The target is a DUF3194 domain-containing protein from a Candidatus Verstraetearchaeota archaeon.

Target sequence: MSLGQETVRQICEEAEKAARKFIFSKVKKRYIRNLIVEVLAEQSEEQGLQFTVSIELDVHPIFRGEIKKLVDEATNVALKVIDNNMKVLKHEEKASQRT

Starting nanobody, numbered sequentially along the chain: QVQLVESGGGLVQPGGSLRLSCVDSRSILAYFPMNWYRQAPGKERELVAALNIADDTKYADSVKGRFTISRDNAKNTVYLQMRDLKPEDTAVYYCNLGVAGLPGGGPWGQGTQVTVSS

Co-folded model of the target and the binder:
């Protein structure tokens, strides 16, 4: 599947937004000392379009939740946004080819 | 394959209220921006309200202050709360997913009819 640069950028941006929203739903912003959410895409002939999700979360010591589990769950949310967009786009490409 | 089902339409007097619902059996609504569109007889389908993944909202000028889009991820449902309805709001209302790279979203269902008349 070959996607335009703007479409890929939109997928990355939406995945980042979803991961941040998930983290904010679990941790009040005043307890977050640092949050970096980065979704990157890379196109190659050998592997096609690949997405990488990186999340760094640093919270105030008063927060006692499992940070690693929270980061893993937020990563999963970002991956689901990517996967669901790719599935719909692949389906729409297949449908348009039938004409 | 995306299957969205709209409901909650009906006949209402001017000034009345309705709440439309949009449900997806595959529970994927949380992963997309969501849109409500409407189509009146003889007119083109128009965007009424949009809700992005971060829950920022956008509305058509004709409905600002009267309509509210929201979602309940636990129920996999998106709502359109309509207040102070006017005859010009009469239309079939549709929801769909805001898919990256696809303006106007995916396939359309049958929608739900809203009729405003005295």
């Amino acid at each position: 599947m070959s996607l335009g640069q703007e479409t890929v950028r939109q997928i990355c941006e939406e995945a980042e937004k979803a991961a941040r929203k998930f983290i904010f739903s679990k941790v009040k912003k005043r307890y977050i000392r640092n949050l970096i959410v980065e979704v990157l895409a890379e196109q190659s002939e050998e592997q096609g379009l690949q997405f990488t999700v990186s999340i760094e979360l640093d919270v105030h010591p008063i927060f006692r939740g499992e940070i690693k589990k929270l980061v893993d769950e937020a990563t999963n949310v970002a991956l689901k946004v990517i996967d669901n967009n790719m599935k719909v786009l692949k389906h729409e490409e297949k449908a348009s080819q039938r004409t | 394959q995306v299957q969205l089902v709209e409901s909650g339409g009906g006949l209402v007097q001017p000034g009345g209220s309705l709440r439309l619902s949009c449900v997806d059996s595959r529970s994927i609504l949380a992963y997309f921006p969501m849109n409500w569109y409407r189509q009146a007889p003889g007119k083109e389908r128009e965007l009424v309200a949009a809700l992005n993944i971060a829950d920022d909202t956008k509305y058509a000028d004709s409905v600002k202050g009267r309509f509210t889009i929201s979602r309940d991820n636990a129920k996999n449902t998106v709502y359109l709360q309509m207040r102070d309805l006017k005859p010009e709001d009469t239309a079939v209302y549709y929801c769909n997913l805001g898919v990256a790279g696809l303006p106007g979203g995916g396939p359309w269902g049958q929608g739900t009819q809203v009729t405003v008349s005295s």

Every structure here is predicted, and every verdict on binding is computed from those structures rather than measured.

What does I53Q/V99P do? The binder's Ile53, in CDR2, packs against target Glu14, Lys17, Ala18 and Val81, and its backbone hydrogen-bonds to Lys21. Val99, in CDR3, rests on target Val88 and Leu89. The predicted effect is negative, with no reliable pose. Glutamine may be too polar for its site, or proline may distort the loop.

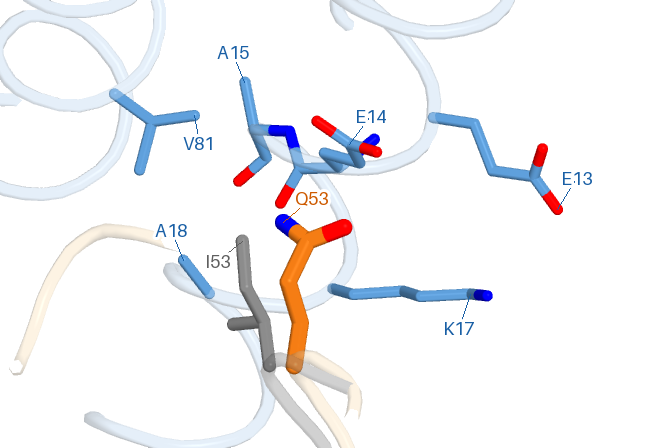
I53Q overlaid on the earlier pose near target Glu14, Lys17, Ala18 and Val81, with the old side chain gray, the new one orange and target residues blue. These views use one predicted model apiece and draw its polar contacts as dashes; the description keeps to bonds found in a majority of the models.

How does F32S/G106R fare? Phe32, in CDR1, lies against target Asn84, Asn85 and Val88, while Gly106 in CDR3 grazes target Glu92. This variant has a negative predicted effect and cannot be placed with confidence. Losing the ring's broad packing surface is a plausible cause, though arginine may contribute.

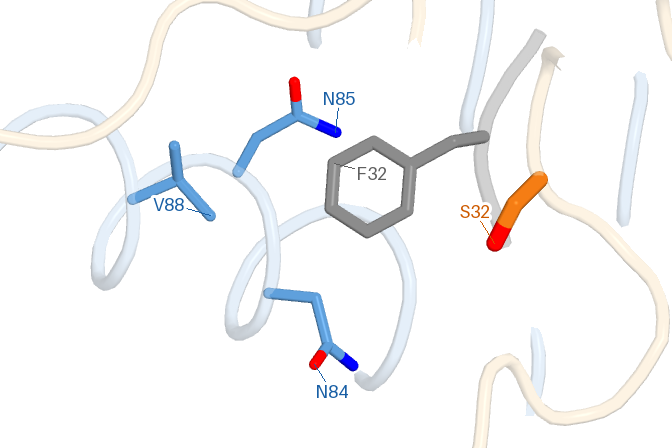
F32S overlaid on the earlier pose, beside target Asn84, Asn85 and Val88.

Does K58N matter? Lys58, in CDR2, has no consistent contact with the target. The predicted effect is positive, making this the running best. Asn58 also stays clear of the target, so contacts do not explain the gain.

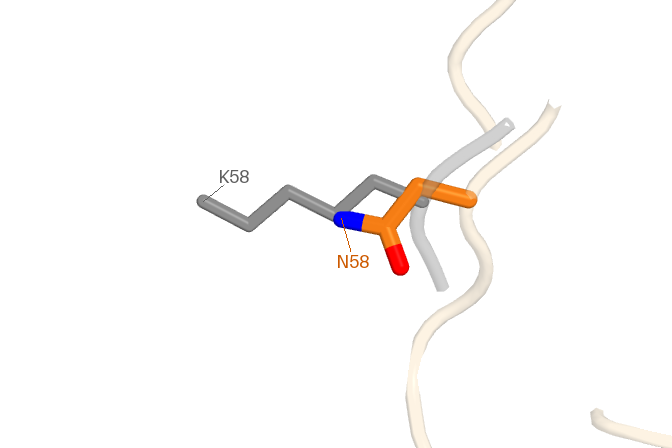
K58N, with no target residue near enough to draw.

What comes of I28L/Y31L in CDR1? Ile28 touches target Asn84, and Tyr31 packs against target Lys80 and Val81. The predicted effect is strongly negative, and the pose becomes uncertain. Leucine may cover too little of the surface under the tyrosine ring, although the two mutations cannot be separated.

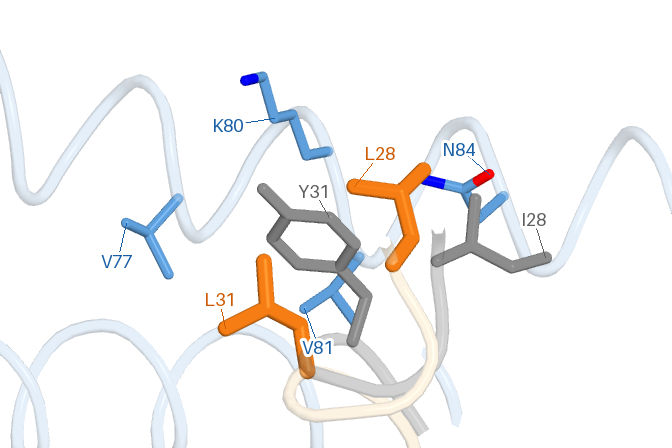
I28L/Y31L overlaid on the earlier pose, near target Lys80, Val81 and Asn84.

What about P33M/I53V/G105S, one mutation in each CDR? Pro33 brushes target Glu14, Ile53 now sits against target Lys17, Ala18 and Val81, and Gly105 has no steady contact. The predicted effect is positive, and all three join the running best.

Val53 packs against target Glu14 and Ala18, while Met33 and Ser105 make no lasting contact. Binder Tyr31 gains a backbone hydrogen bond to target Asn85, binder Ala54 meets target Lys21, and framework Arg71 no longer lies close to that like-charged lysine. Binder Ala100 and Gly101 lose their contacts with target Gln10. The binder may be seated better overall, but no single mutation can take the credit.

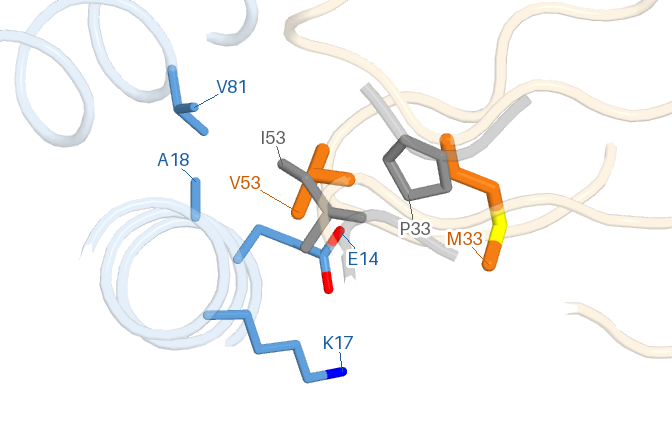
P33M/I53V near target Glu14, Lys17, Ala18 and Val81.

What happens with F32L/A100G? Phe32 covers target Asn84, Asn85 and Val88. Ala100, in CDR3, touches target Ile11 and hydrogen-bonds to Asn85 through its backbone. In prediction, the effect is negative. Leu32 keeps the same neighbors, and Gly100 keeps the bond but loses Ile11. Binder Ile28 gains a backbone bond to target Asn84, while Tyr31 loses its bond to Asn85. Two smaller side chains probably pack less snugly.

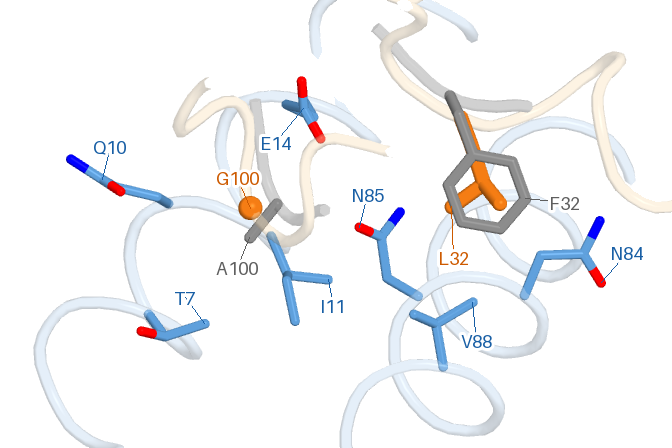
F32L/A100G near target Ile11, Asn84, Asn85 and Val88.

And D55E/L102R? Asp55, in CDR2, packs against target Lys21 and forms a salt bridge with it. Leu102, in CDR3, only skims target Gln10 at this stage. The pair has a positive predicted effect and enters the running best.

Arg102 hydrogen-bonds to target Thr7 and Gln10 and lies along the latter. Glu55 still touches target Lys21, without the salt bridge, and binder Ala54 loses contact with that lysine. Arginine's reach and hydrogen-bond donors may outweigh these losses, though neither mutation is tested alone.

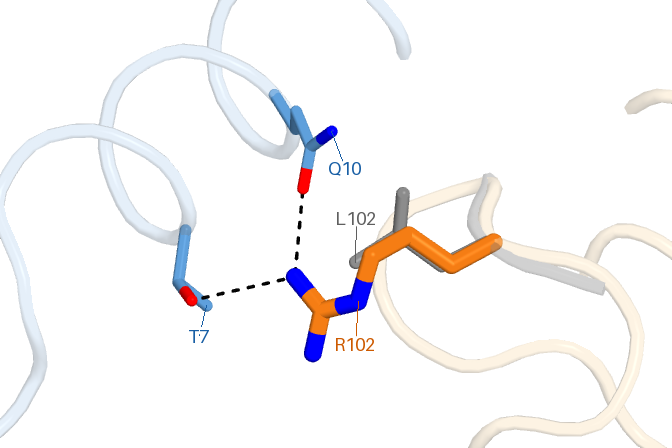
L102R beside target Thr7 and Gln10.

What if those positions change again, as E55A/R102W? Glu55 rests on target Lys21, and Arg102 bonds to target Thr7 and Gln10. The predicted effect is negative by a wide margin, and the binder shifts position. Ala55 has no stable contact, while Trp102 packs against target Glu6 and Gln10 without the hydrogen bonds. Ring packing apparently does not make up for what the two long, charged side chains supply.

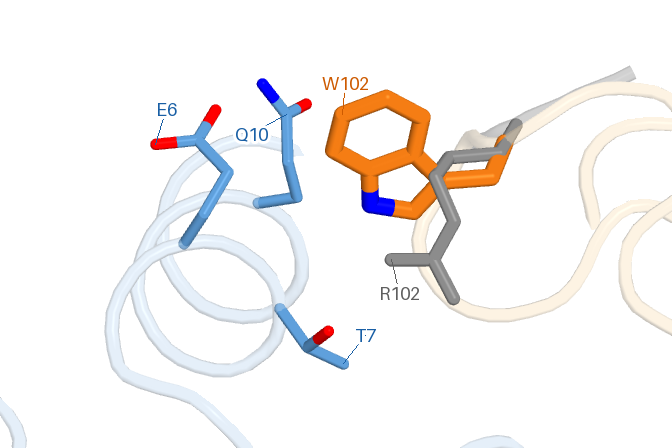
R102W near target Glu6, Thr7 and Gln10.

How does CDR2 respond to V53S/E55S? Val53 contacts target Glu14 and Ala18, and Glu55 contacts target Lys21. A large negative effect is predicted, with no dependable pose. Serine probably offers too little nonpolar surface at 53, too little reach at 55, or both.

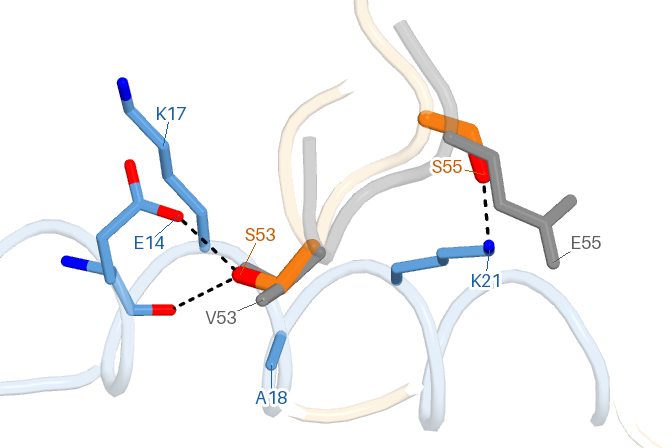
V53S/E55S near target Glu14, Lys17, Ala18 and Lys21.

What does R102D do by itself? Arg102 lies along target Gln10 and hydrogen-bonds to it and to Thr7. The predicted effect is sharply negative, and the binder finds no clear placement. Aspartate is short and lacks arginine's donors, and its charge may be repelled by target Glu6 and Glu14 on the same helix.

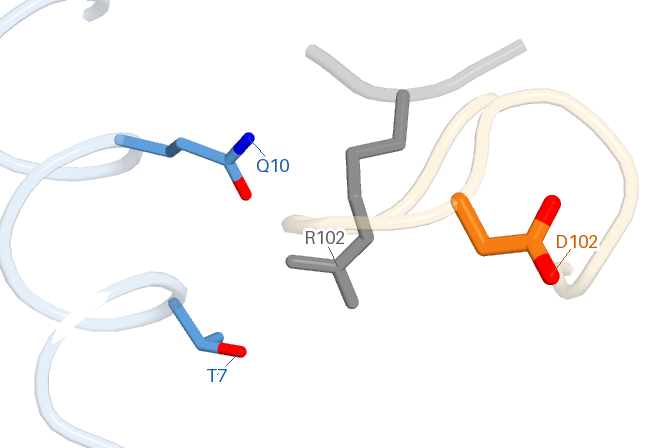
R102D overlaid on the earlier pose, beside target Thr7 and Gln10.

Where does F32H/V99N/R102T lead? Phe32 packs against target Asn84, Asn85 and Val88, Val99 against Val88 and Leu89, and Arg102 bonds to Thr7 and Gln10. The predicted effect is heavily negative, leaving the pose unresolved. Polar groups likely suit the Val88 and Leu89 patch poorly, and threonine lacks arginine's reach, but their separate costs are unknown.

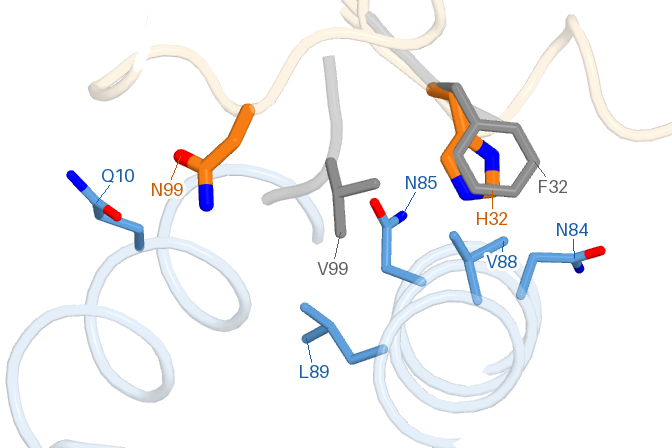
F32H/V99N overlaid on the earlier pose, near target Asn84, Asn85, Val88 and Leu89.

What follows from V99I/S105Q/G106P in CDR3? Val99 sits on target Val88 and Leu89, while Ser105 and Gly106 lightly touch target Glu92. The predicted effect is very negative, and no convincing pose emerges. Isoleucine stays nonpolar but may crowd the site, or proline may forbid a loop shape that glycine allows.

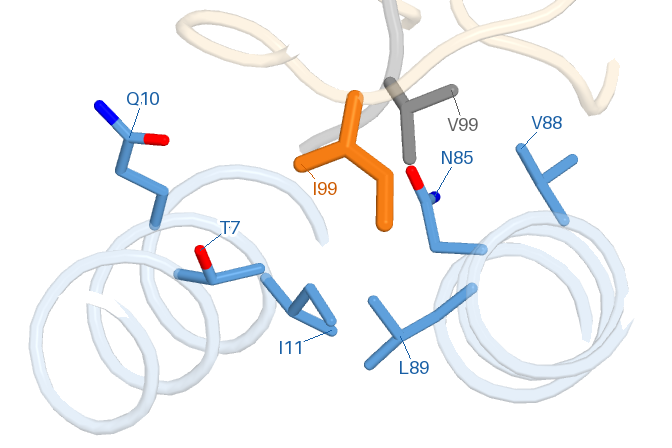
V99I near target Ile11, Asn85, Val88 and Leu89.

What is the effect of Y31N alone? Tyr31 now spans target Lys80, Val81 and Asn84, with a backbone hydrogen bond to Asn85. The predicted effect is strongly negative, and the binder's position is uncertain. Asparagine could still make a backbone bond, so the loss probably reflects the missing tyrosine side chain.

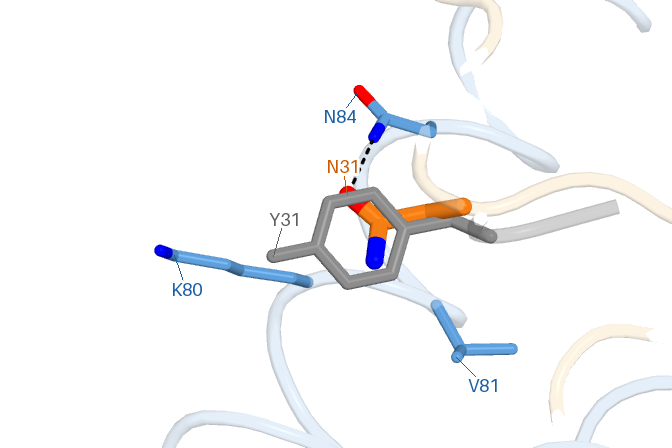
Y31N beside target Lys80, Val81 and Asn84.

How about F32S/A54F? Phe32 lies on target Asn84, Asn85 and Val88, and Ala54 in CDR2 touches target Lys17. Here the predicted effect is large and negative, without a trustworthy pose. Serine again removes the ring at 32, and the new ring at 54 may crowd the target helix.

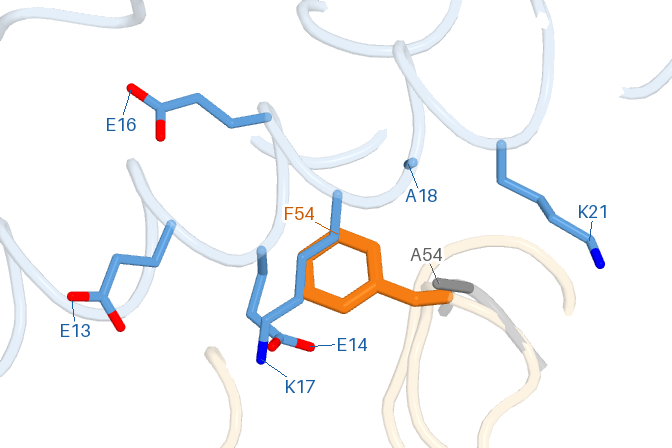
A54F overlaid on the earlier pose, near target Glu14, Lys17, Ala18 and Lys21.

What does Y31M bring? It puts a flexible, nonpolar chain where Tyr31 packs against target Lys80, Val81 and Asn84. A strongly negative effect is predicted, and the pose is unreliable. Nonpolar character alone seems insufficient, which points to tyrosine's flat ring or possibly its hydroxyl.

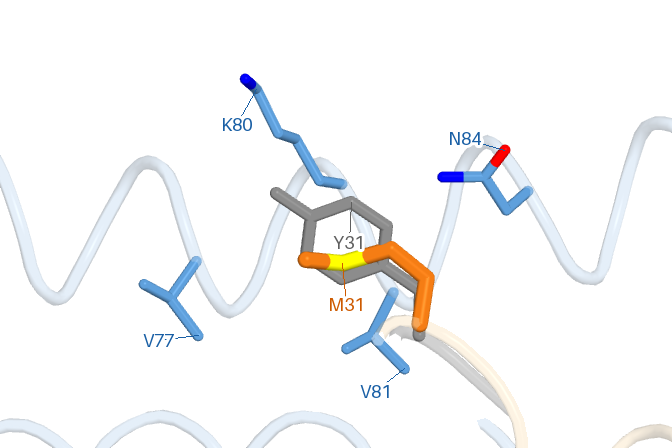
Y31M near target Val77, Lys80, Val81 and Asn84.

How does Y31R/V99P/G101D turn out? Tyr31 covers target Lys80, Val81 and Asn84, Val99 meets Val88 and Leu89, and Gly101 in CDR3 grazes Glu14. The predicted effect is deeply negative, with no settled placement. Losing tyrosine may be enough, but proline could also strain CDR3, and both new charges sit near like charges on the target, Lys80 and Glu14.

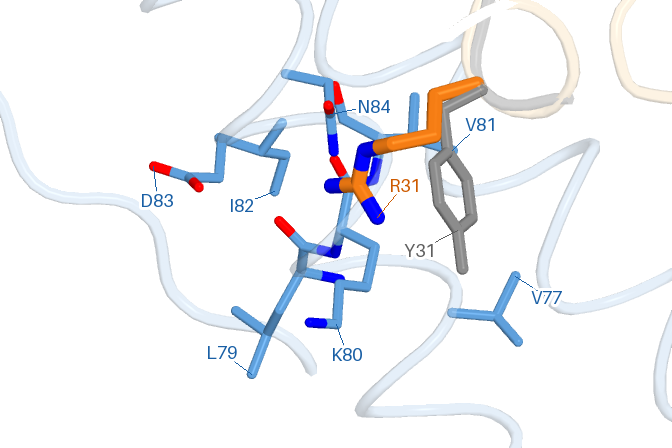
Y31R overlaid on the earlier pose, near target Lys80, Val81 and Asn84.

What about Y31D/F32Y/V53R? Tyr31 and Phe32 together cover target Lys80, Val81, Asn84, Asn85 and Val88, while Val53 touches Glu14 and Ala18. The predicted effect is severely negative, and the pose is in doubt. Possible salt bridges to target Lys80 and Glu14 apparently do not repay the disrupted packing, and the role of F32Y remains unknown.

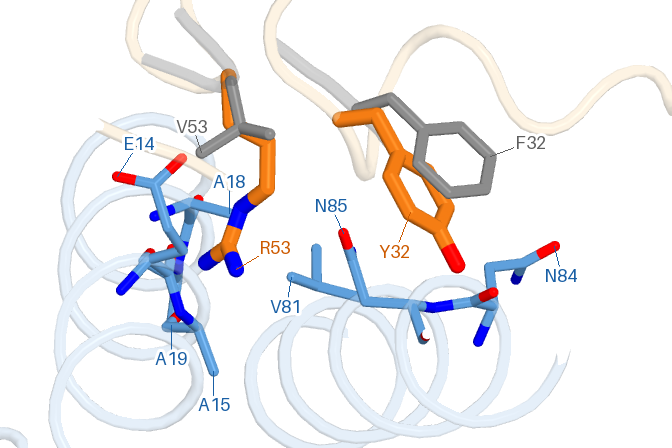
F32Y/V53R overlaid on the earlier pose, near target Glu14, Ala18, Val81, Asn84 and Asn85.

The best design overall carries P33M/I53V/D55E/K58N/L102R/G105S. It is predicted to be far better than the start, with moderate confidence in its interface.

Final sequence: QVQLVESGGGLVQPGGSLRLSCVDSRSILAYFMMNWYRQAPGKERELVAALNVAEDTNYADSVKGRFTISRDNAKNTVYLQMRDLKPEDTAVYYCNLGVAGRPGSGPWGQGTQVTVSS

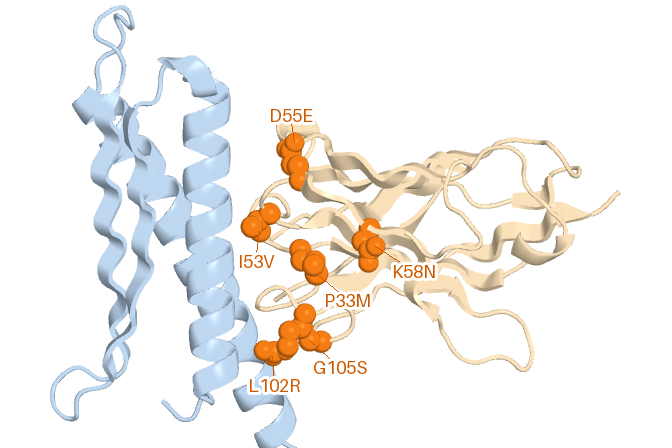
The whole final complex, with the target pale blue, the binder pale orange and side chains that differ from the start as orange spheres.

So what does this target want from a binder? The predictions favor close packing along two helical stretches. Against the stretch from target Lys80 to Leu89, they favor tyrosine at binder position 31, phenylalanine at 32 and valine at 99, with alanine at 100 bonding to Asn85 through its backbone and touching Ile11. Against the stretch from target Thr7 to Lys21, they favor a compact nonpolar side chain at binder 53, a small one at 54, an acidic one at 55 near Lys21, and arginine at 102 to bond with Thr7 and Gln10.

The clearest things to avoid are replacing Tyr31 and putting aspartate at 102, since single mutations show both. The predictions also disfavor polar side chains at 32, 53 and 99, bulk at 54 and new prolines in CDR3, though that evidence comes only from combined mutations.